Reading a helical binder against the UTP6 homolog C-terminal domain

A tryptophan near the start of the target chain is the most distinctive residue of this site: a broad aromatic surface with lysines and a tyrosine close by. The target is the U3 small nucleolar RNA-associated protein 6 homolog C-terminal domain-containing protein from Euteleostomi, and the binder is a 71-residue minibinder. The structures and binding outcomes below are computational estimates from modelled interfaces; none has been measured.

Target sequence: MEMKEKYLDWSYRTGGYKKARKTFTSLHESRPFSKAFFTRMIEIEKEQELPKISNLRDYYERALREFGSTDNELWLSYIREELSPRGNPENCGKIHWRAMKSLEGQCVENFVSQYTLLQTGHI
Starting binder sequence: DRELFRRLFREEVEEHRREAERILRNGGSPRAIREFFFKFFDFADFFYTNFEGEYADELRELLREFRRLLQ

Modelled complex:
Amino acid sequence: MEMKEKYLDWSYRTGGYKKARKTFTSLHESRPFSKAFFTRMIEIEKEQELPKISNLRDYYERALREFGSTDNELWLSYIREELSPRGNPENCGKIHWRAMKSLEGQCVENFVSQYTLLQTGHI
Amino acid sequence: DRELFRRLFREEVEEHRREAERILRNGGSPRAIREFFFKFFDFADFFYTNFEGEYADELRELLREFRRLLQ
């Protein structure tokens, strides 16, 4: 288990967003991490009435620091976030370029295909 | 990460202590006391279940403390 994910989820369930943010701050200081720890916090932020794009960017950047060489879906999710009403579409090209540089081997080929579909609205 | 979670445990305990004190200052309403114990048992179950009994003795002592204070 993802004890960090479990604790984050428990904190959110019992103390709401404010407690989840405090818990996230406490838990992101040390490895190991799972992808689920970061994606759960992204979900929590997006459940708020007014999600903060600056917070979402921070969560994505921290997640990509750990998984950015192999996780093309995480890069695509970040791009989708910037394409959302709360984001800035001008950032998407920069994120795309960073993904091309960071992803290894066959992960980059999958990313290229999925990015094309994302741009055309197919995914 | 054992030391991190011990710190988080202590922070949770202090928050529960502050809430118990607030309830007493406000007259110890039966509704507030019931809600306090619901939250306390949820917290206790999480730490008991997920840390293989490491906190069991501390949680039992806390329960005794809170029952004495509020009941």
């Amino acid at each position: 288990m993802e004890m960090k994910e479990k604790y984050l989820d428990w904190s959110y369930r019992t103390g709401g967003y404010k407690k989840a943010r405090k818990t996230f701050t406490s838990l992101h200081e040390s490895r190991p991490f799972s992808k689920a720890f970061f994606t759960r916090m992204i979900e929590i932020e997006k459940e708020q009435e007014l999600p903060k794009i600056s917070n979402l960017r921070d969560y994505y950047e921290r997640a990509l620091r750990e998984f950015g060489s192999t996780d093309n879906e995480l890069w695509l999710s970040y791009i989708r976030e910037e394409l959302s009403p709360r984001g800035n579409p001008e950032n998407c090209g920069k994120i795309h370029w960073r993904a091309m540089k960071s992803l290894e081997g066959q992960c980059v080929e999958n990313f290229v295909s999925q990015y094309t579909l994302l741009q055309t609205g197919h995914i | 990460d054992r030391e991190l979670f011990r710190r988080l445990f202590r922070e949770e305990v202090e928050e529960h202590r502050r809430e118990a004190e607030r309830i007493l200052r406000n007259g110890g309403s039966p509704r507030a006391i019931r809600e306090f114990f619901f939250k306390f048992f949820d917290f206790a179950d999480f730490f008991y279940t997920n840390f293989e009994g490491e906190y069991a003795d501390e949680l039992r002592e806390l329960l005794r403390e809170f029952r004495r204070l509020l009941q």

The tryptophan is W10 of the target. Around it lie target residues M3, K4, K6, Y7, K19, K22, S26 and L27 on helices, and S30 and R31 in loops. The binder meets them with two helices. On helix 1, L4, F5 and L8 pack against L27, Y7 and M3, while E12 reaches Y7, W10 and K19. On helix 2, F43 and F46 pack on W10, F47 packs on Y7, and N50 contacts M3 and K6. D42 pairs with target R13, and F51, in the loop after helix 2, rests on M3.

Each round tests substitutions on the template, meaning the best design so far. A winning set is carried forward whole; otherwise the template stays as it is.

1. Does the variant with E12M, F43I and N50D still hold onto the target as well as before?
Prediction: No, it holds on less well, and the template stays. In the template, E12 hydrogen-bonds to target Y7, packs on W10 and forms a salt bridge with K19; F43 packs on W10; N50 touches M3 and hydrogen-bonds to K6. The variant's pose is too uncertain to read new contacts. A likely factor is that methionine has no charge to offer K19, but the three changes cannot be separated.

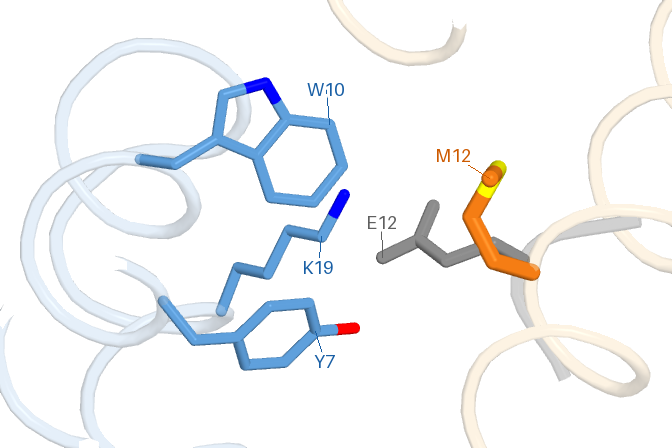
Binder substitution E12M laid onto the earlier design's pose, with target Y7, W10 and K19; the old side chain is gray, the new one orange and the target's residues blue. Dashes in these pictures mark polar contacts in a single prediction; some don't hold up in repeat predictions, and the text doesn't count them.

2. Would the variant with D1S, L4V and F47Y bind the target less well than the template?
Prediction: No, it would bind far better, so S1, V4 and Y47 join the template. V4 still packs on target L27, and L8 now does too. Y47 keeps its packing on Y7 and adds a hydrogen bond to it, plausibly because tyrosine is an aromatic ring with a polar hydroxyl. S1, at the binder's loop start, has only a loose contact with S30. F5 loses K4 and E12 loses its hydrogen bond to Y7, so the gain is not uniform, and no single change can claim it.

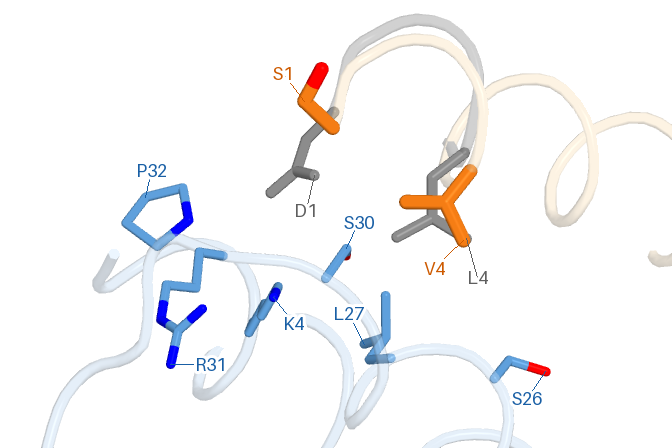
Binder substitutions L4V and D1S, with target K4, S26, L27, S30, R31 and P32.

3. State how the F5H and E11P substitutions, made together, alter the interaction between the binder and the target.
Prediction: The interaction is greatly diminished, and the template stays. Both positions are on helix 1. F5 packs on target M3, Y7 and L27, and E11 forms a salt bridge with K22. No trustworthy pose emerges for the variant. Proline commonly disrupts a helix and cannot carry glutamate's charge, which may explain much of the loss; histidine's share is unknown.

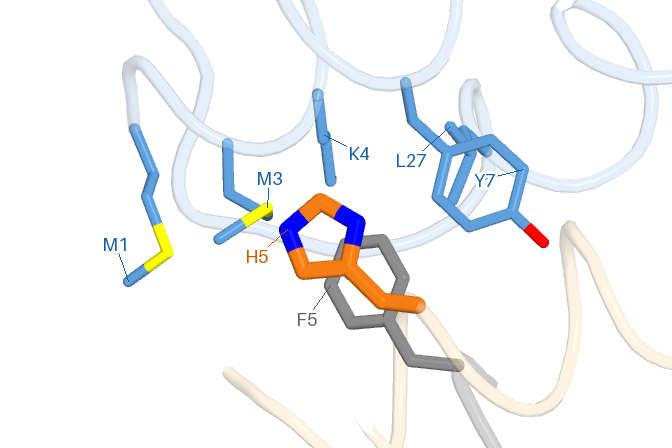
Binder substitution F5H laid onto the earlier design's pose, with target M1, M3, K4, Y7 and L27.

4. Classify the effect of F46W with F51Q on binding to the target as increased, decreased, or unchanged.
Prediction: Decreased, by a large margin; the template stays. F46, on helix 2, packs on target K6, Y7 and W10, while F51 packs on M3 and Y7. The modelled complex loses its definition, so the replacements' contacts cannot be listed. One inference is that glutamine, being polar, is a poor substitute for phenylalanine beside M3. Whether the larger ring at position 46 also hurts is left open.

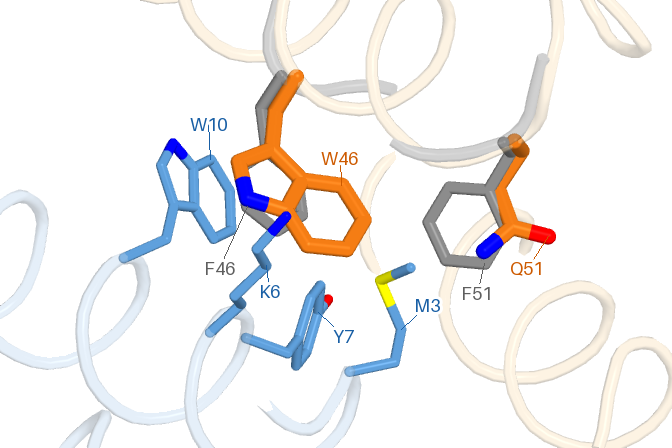
Binder substitutions F46W and F51Q, with target M3, K6, Y7 and W10.

5. Is the variant with F5Y and N26G predicted to bind the target more strongly?
Prediction: Yes, it appears to bind more strongly, and Y5 and G26 are carried forward. Y5 packs on the same target residues as F5 did: M3, Y7 and L27. Position 26, at the end of helix 1, has no steady target contact before or after. Elsewhere, D42 gains a hydrogen bond to W10. Tyrosine keeps the aromatic ring, which fits the preserved packing, but the contacts do not show which substitution brings the improvement.

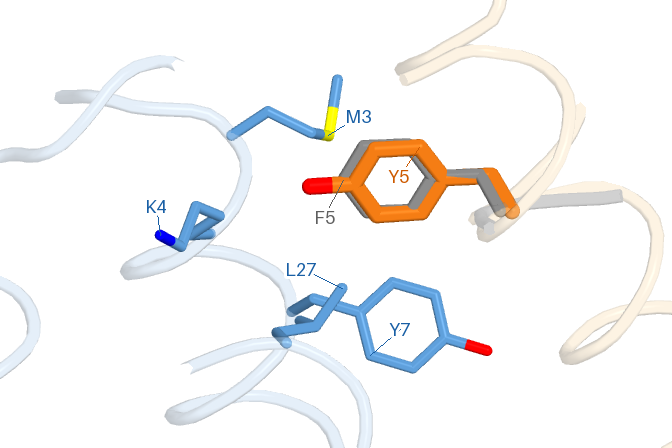
Binder substitution F5Y, with target M3, K4, Y7 and L27.

6. Does the variant with Y5M and F51L still hold onto the target as well as before?
Prediction: No, it holds on far less well, and the template stays. Y5 packs on target M3, Y7 and L27, and F51 packs on M3. Both replacements are hydrophobic, yet the model no longer settles on a dependable pose. Greasiness alone therefore seems insufficient; the shared loss is aromaticity, which may matter at one position or both.

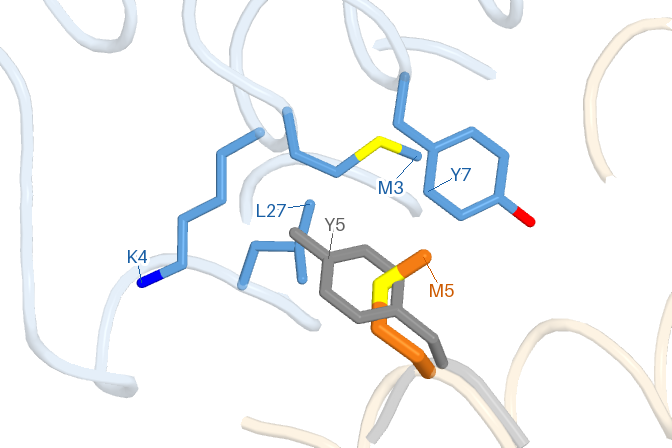
Binder substitution Y5M, with target M3, K4, Y7 and L27.

7. Would the variant with Y5R, R7H and F46Y bind the target less well than the template?
Prediction: Yes, far less well; the template stays. Y5 covers target M3, Y7 and L27, F46 covers K6, Y7 and W10, and R7 has only a fleeting contact with S26. The new arrangement cannot be read with confidence. Arginine at position 5 puts a positive charge where an aromatic ring had packed, near target K4, a plausible source of trouble. The effect of F46Y by itself is not isolated.

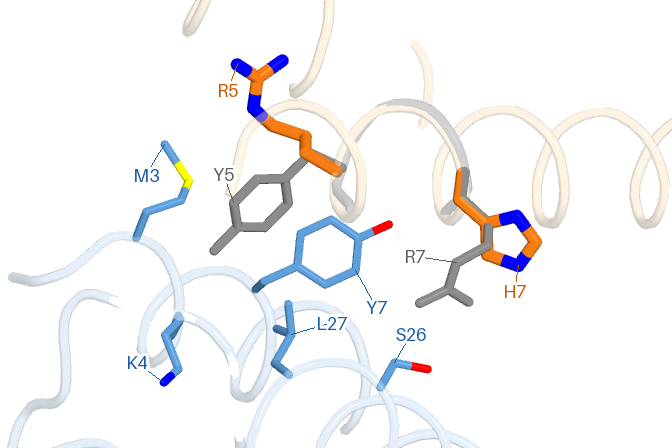
Binder substitutions Y5R and R7H laid onto the earlier design's pose, with target M3, K4, Y7, S26 and L27.

8. State how the E12R and F43W substitutions, made together, alter the interaction between the binder and the target.
Prediction: The interaction is greatly diminished, and the template stays. E12 packs on target W10 and pairs with K19; F43, across on helix 2, also packs on W10. The prediction gives no reliable replacement contacts. Arginine would face K19 with like charge, so repulsion is the simplest inference. The tryptophan came in alongside it and cannot be judged separately.

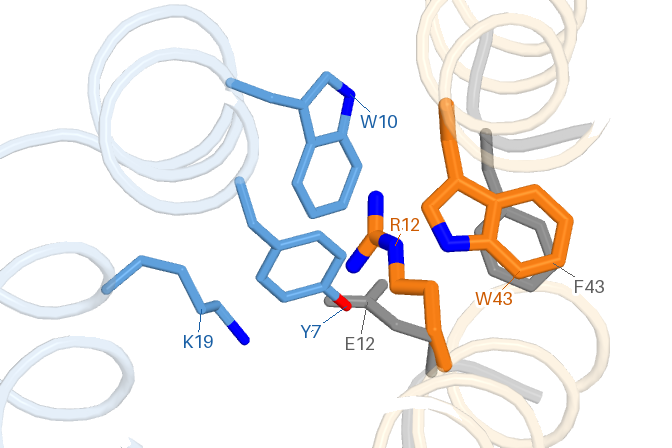
Binder substitutions E12R and F43W, with target Y7, W10 and K19.

9. Classify the effect of S1E, F9L and F46I on binding to the target as increased, decreased, or unchanged.
Prediction: Decreased, again by a large margin, so the template stays. F46 packs on target K6, Y7 and W10. S1 uses its backbone to hydrogen-bond to S30, and F9 on helix 1 makes only slight contact with Y7. The variant's binding arrangement is left unresolved. Isoleucine lacks the flat aromatic ring that F46 sets against W10 and Y7, which probably contributes, though three changes are mixed here.

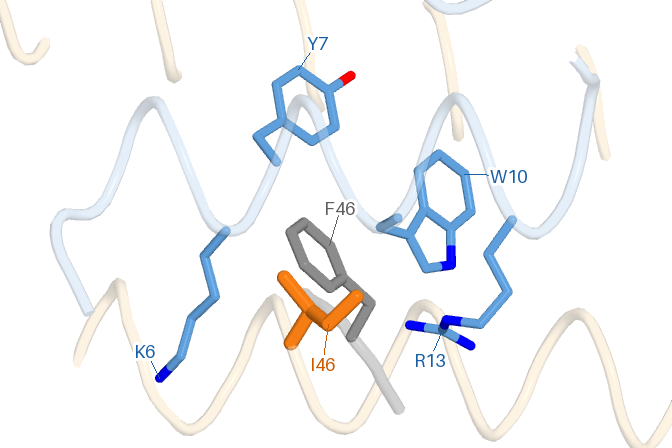
Binder substitution F46I, with target K6, Y7, W10 and R13.

10. Is the variant with L8V and Y47F predicted to bind the target more strongly?
Prediction: No, it appears to bind far more weakly, and the template stays. L8, in the middle of the helix 1 contact, packs on target Y7, S26 and L27; Y47 packs on Y7 and hydrogen-bonds to it. The variant's contacts are not dependable enough to compare. Valine is shorter than leucine and phenylalanine lacks the hydroxyl, so lost reach and a lost hydrogen bond are both possible causes.

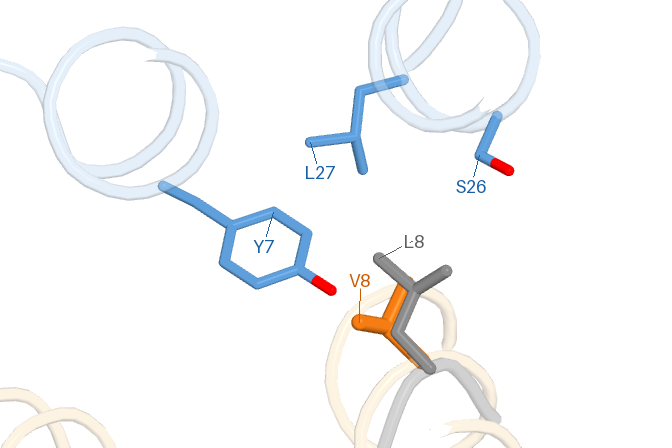
Binder substitution L8V, with target Y7, S26 and L27.

11. Does the variant with L8F and D42A still hold onto the target as well as before?
Prediction: No, it holds on far less well; the template stays. L8 packs on target Y7, S26 and L27. D42, on helix 2, hydrogen-bonds to W10 and forms a salt bridge with R13. The altered complex has no pose worth interpreting. Alanine's side chain can make neither polar contact, while phenylalanine may be too bulky for leucine's place; the round cannot weigh one against the other.

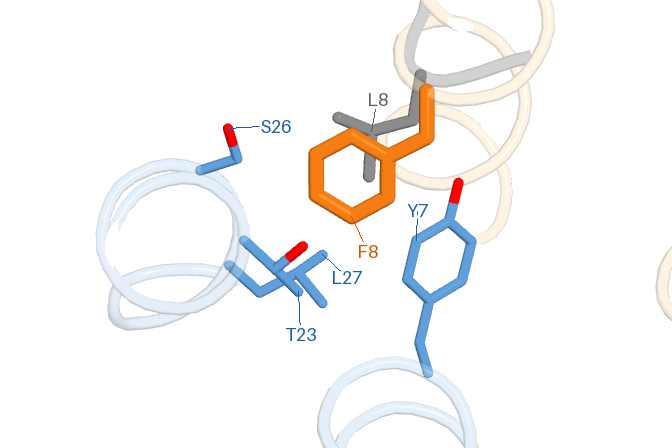
Binder substitution L8F laid onto the earlier design's pose, with target Y7, T23, S26 and L27.

12. Would the variant with V4I and N50P bind the target less well than the template?
Prediction: Yes, far less well, and the template stays. Here contacts can be compared. V4 packs on target L27, whereas I4 has only weak contact with S26, L27 and S30. P50 still packs on M3, as N50 did. Elsewhere, E11 loses its salt bridge with K22 and D42 its hydrogen bond to W10. Proline within helix 2 may disturb the helix, which would fit losses away from the substituted positions.

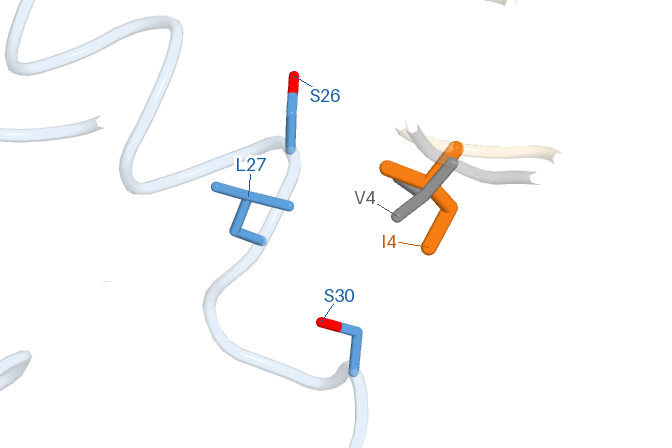
Binder substitution V4I, with target S26, L27 and S30.

13. State how the V4L and Y47F substitutions, made together, alter the interaction between the binder and the target.
Prediction: The interaction is diminished, and the template stays. This restores the starting residues at both positions. L4 still packs on target L27 and F47 still packs on Y7, but the hydrogen bond from position 47 is gone, as expected without tyrosine's hydroxyl. L8 also loses L27, and E11 loses its salt bridge with K22. The pair matters together; neither member is isolated.

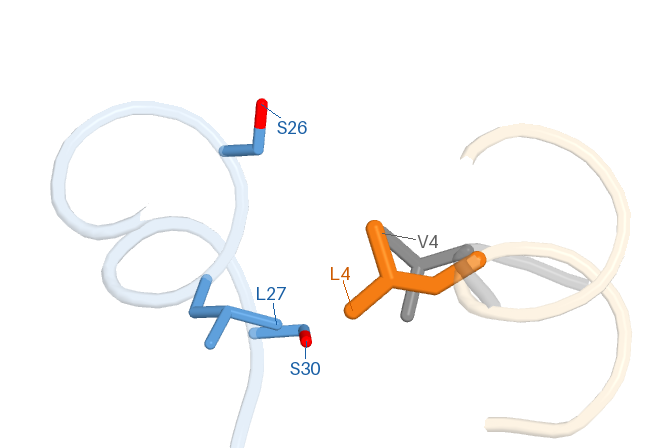
Binder substitution V4L, with target S26, L27 and S30.

14. Classify the effect of E19A with D42S on binding to the target as increased, decreased, or unchanged.
Prediction: Increased, so A19 and S42 enter the template. Position 19, on helix 1, has no steady target contact with either residue. S42 keeps the hydrogen bond to target W10 but gives up the salt bridge that D42 made with R13. Serine is small and still polar, which suits the retained bond. The contacts show a loss and no gain, so they do not explain the improvement.

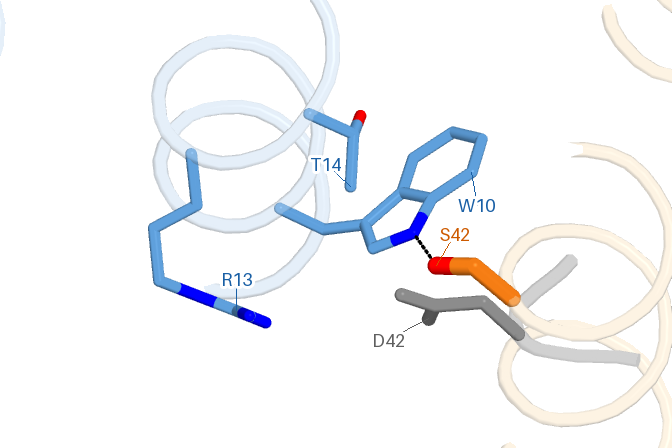
Binder substitution D42S, with target W10, R13 and T14.

15. Is the variant with Y5F and F43W predicted to bind the target more strongly?
Prediction: No, it appears to bind far more weakly, and the template stays. Yet contacts are plentiful: F5 packs on target M3, K4, Y7 and L27, W43 packs on W10 and Y7 and hydrogen-bonds to Y7, and binder K39 reaches T14. Against that, V4 loses L27, L8 loses S26, and F46 exchanges W10 for M3. The larger tryptophan may be crowding its neighbors, though the pairing leaves this uncertain.

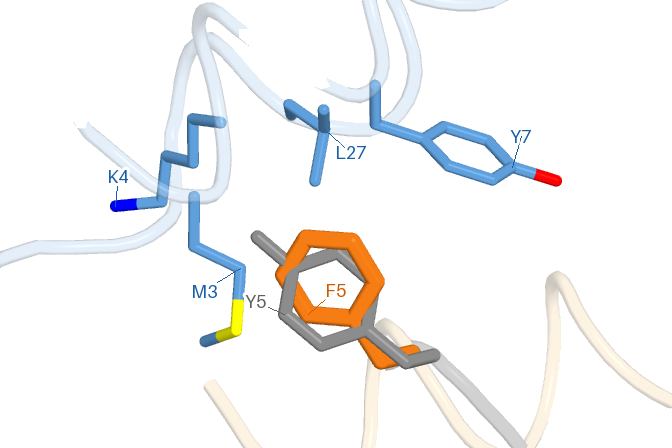
Binder substitution Y5F, with target M3, K4, Y7 and L27.

16. Does the variant with L8R and E12Q still hold onto the target as well as before?
Prediction: No, it holds on far less well; the template stays. L8 packs on target Y7, S26 and L27, and one helical stretch further along E12 packs on W10 and pairs with K19. The variant's interface cannot be modelled with confidence. Arginine places charge where leucine had packed, and glutamine is near glutamate in size but has no charge for K19. Either loss could be costly.

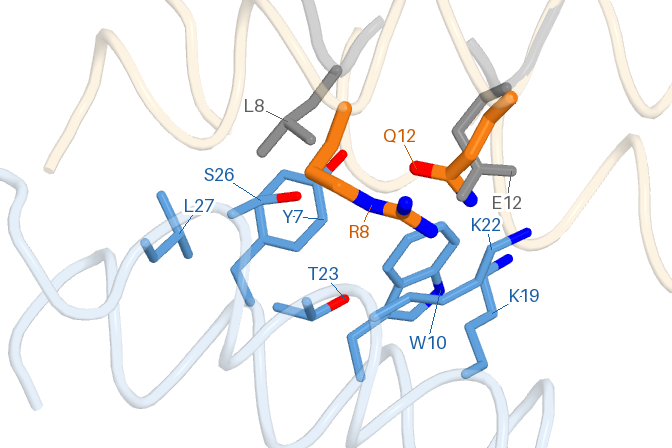
Binder substitutions L8R and E12Q laid onto the earlier design's pose, with target Y7, W10, K19, K22, T23, S26 and L27.

17. Would the variant with S1E and N50F bind the target less well than the template?
Prediction: Yes, far less well, and the template stays. N50 packs on target M3 and hydrogen-bonds to K6. F50 packs on both residues, but its hydrocarbon ring cannot replace that side-chain hydrogen bond, a reasonable partial explanation. E1 touches S30, R31 and P32 only lightly, much as S1 did with the first two, and L8 loses S26. The size of the drop exceeds what these contacts explain.

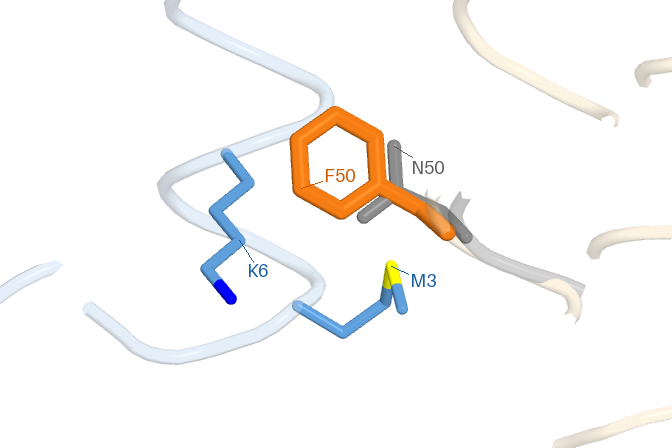
Binder substitution N50F, with target M3 and K6.

The best design overall is therefore the template from round 14, carrying D1S, L4V, F5Y, E19A, N26G, D42S and F47Y. It is predicted to bind far better than the starting design, with a confidently modelled interface.

Final binder sequence: SREVYRRLFREEVEEHRRAAERILRGGGSPRAIREFFFKFFSFADFYYTNFEGEYADELRELLREFRRLLQ

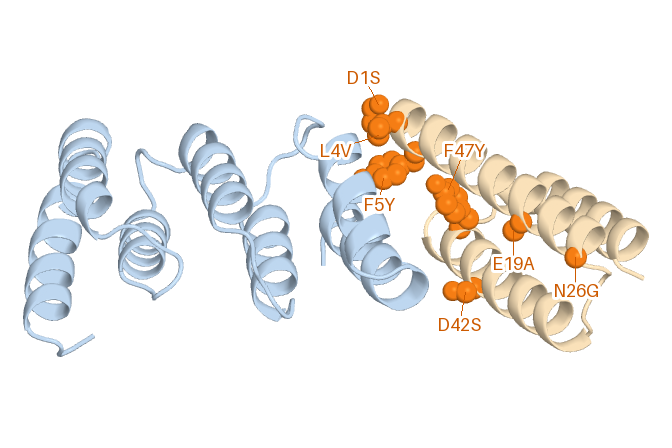
The whole final complex, with the target pale blue, the binder pale orange and the side chains that differ from the start shown as orange spheres.

What does this target want from a binder? The predictions favor aromatic side chains around target W10, Y7 and M3. Position 46 stays phenylalanine, since tryptophan, tyrosine and isoleucine all came in losing sets. Position 43 likewise stays phenylalanine; even a tryptophan that kept contact with W10 did not help its set. At position 5 tyrosine is favored, while histidine, methionine and arginine all sat in losing sets. F51 is best left alone on present evidence.

Beside L27, valine at position 4 and leucine at position 8 form the favored pair. Shorter, bulkier and charged replacements for L8 all accompanied large predicted losses. Tyrosine at position 47 can both pack on Y7 and hydrogen-bond to it.

Polar groups matter where they have partners. An acid at position 12 suits K19, and in the final model E15 also pairs with K22. N50 offers K6 a hydrogen bond, and S42 offers one to W10. Prolines in the helices, arginine facing K19, and the loss of ring or polar group at these contacts are the changes to avoid. Because every round combined substitutions, these are preferences with shared evidence, not proven single-residue effects.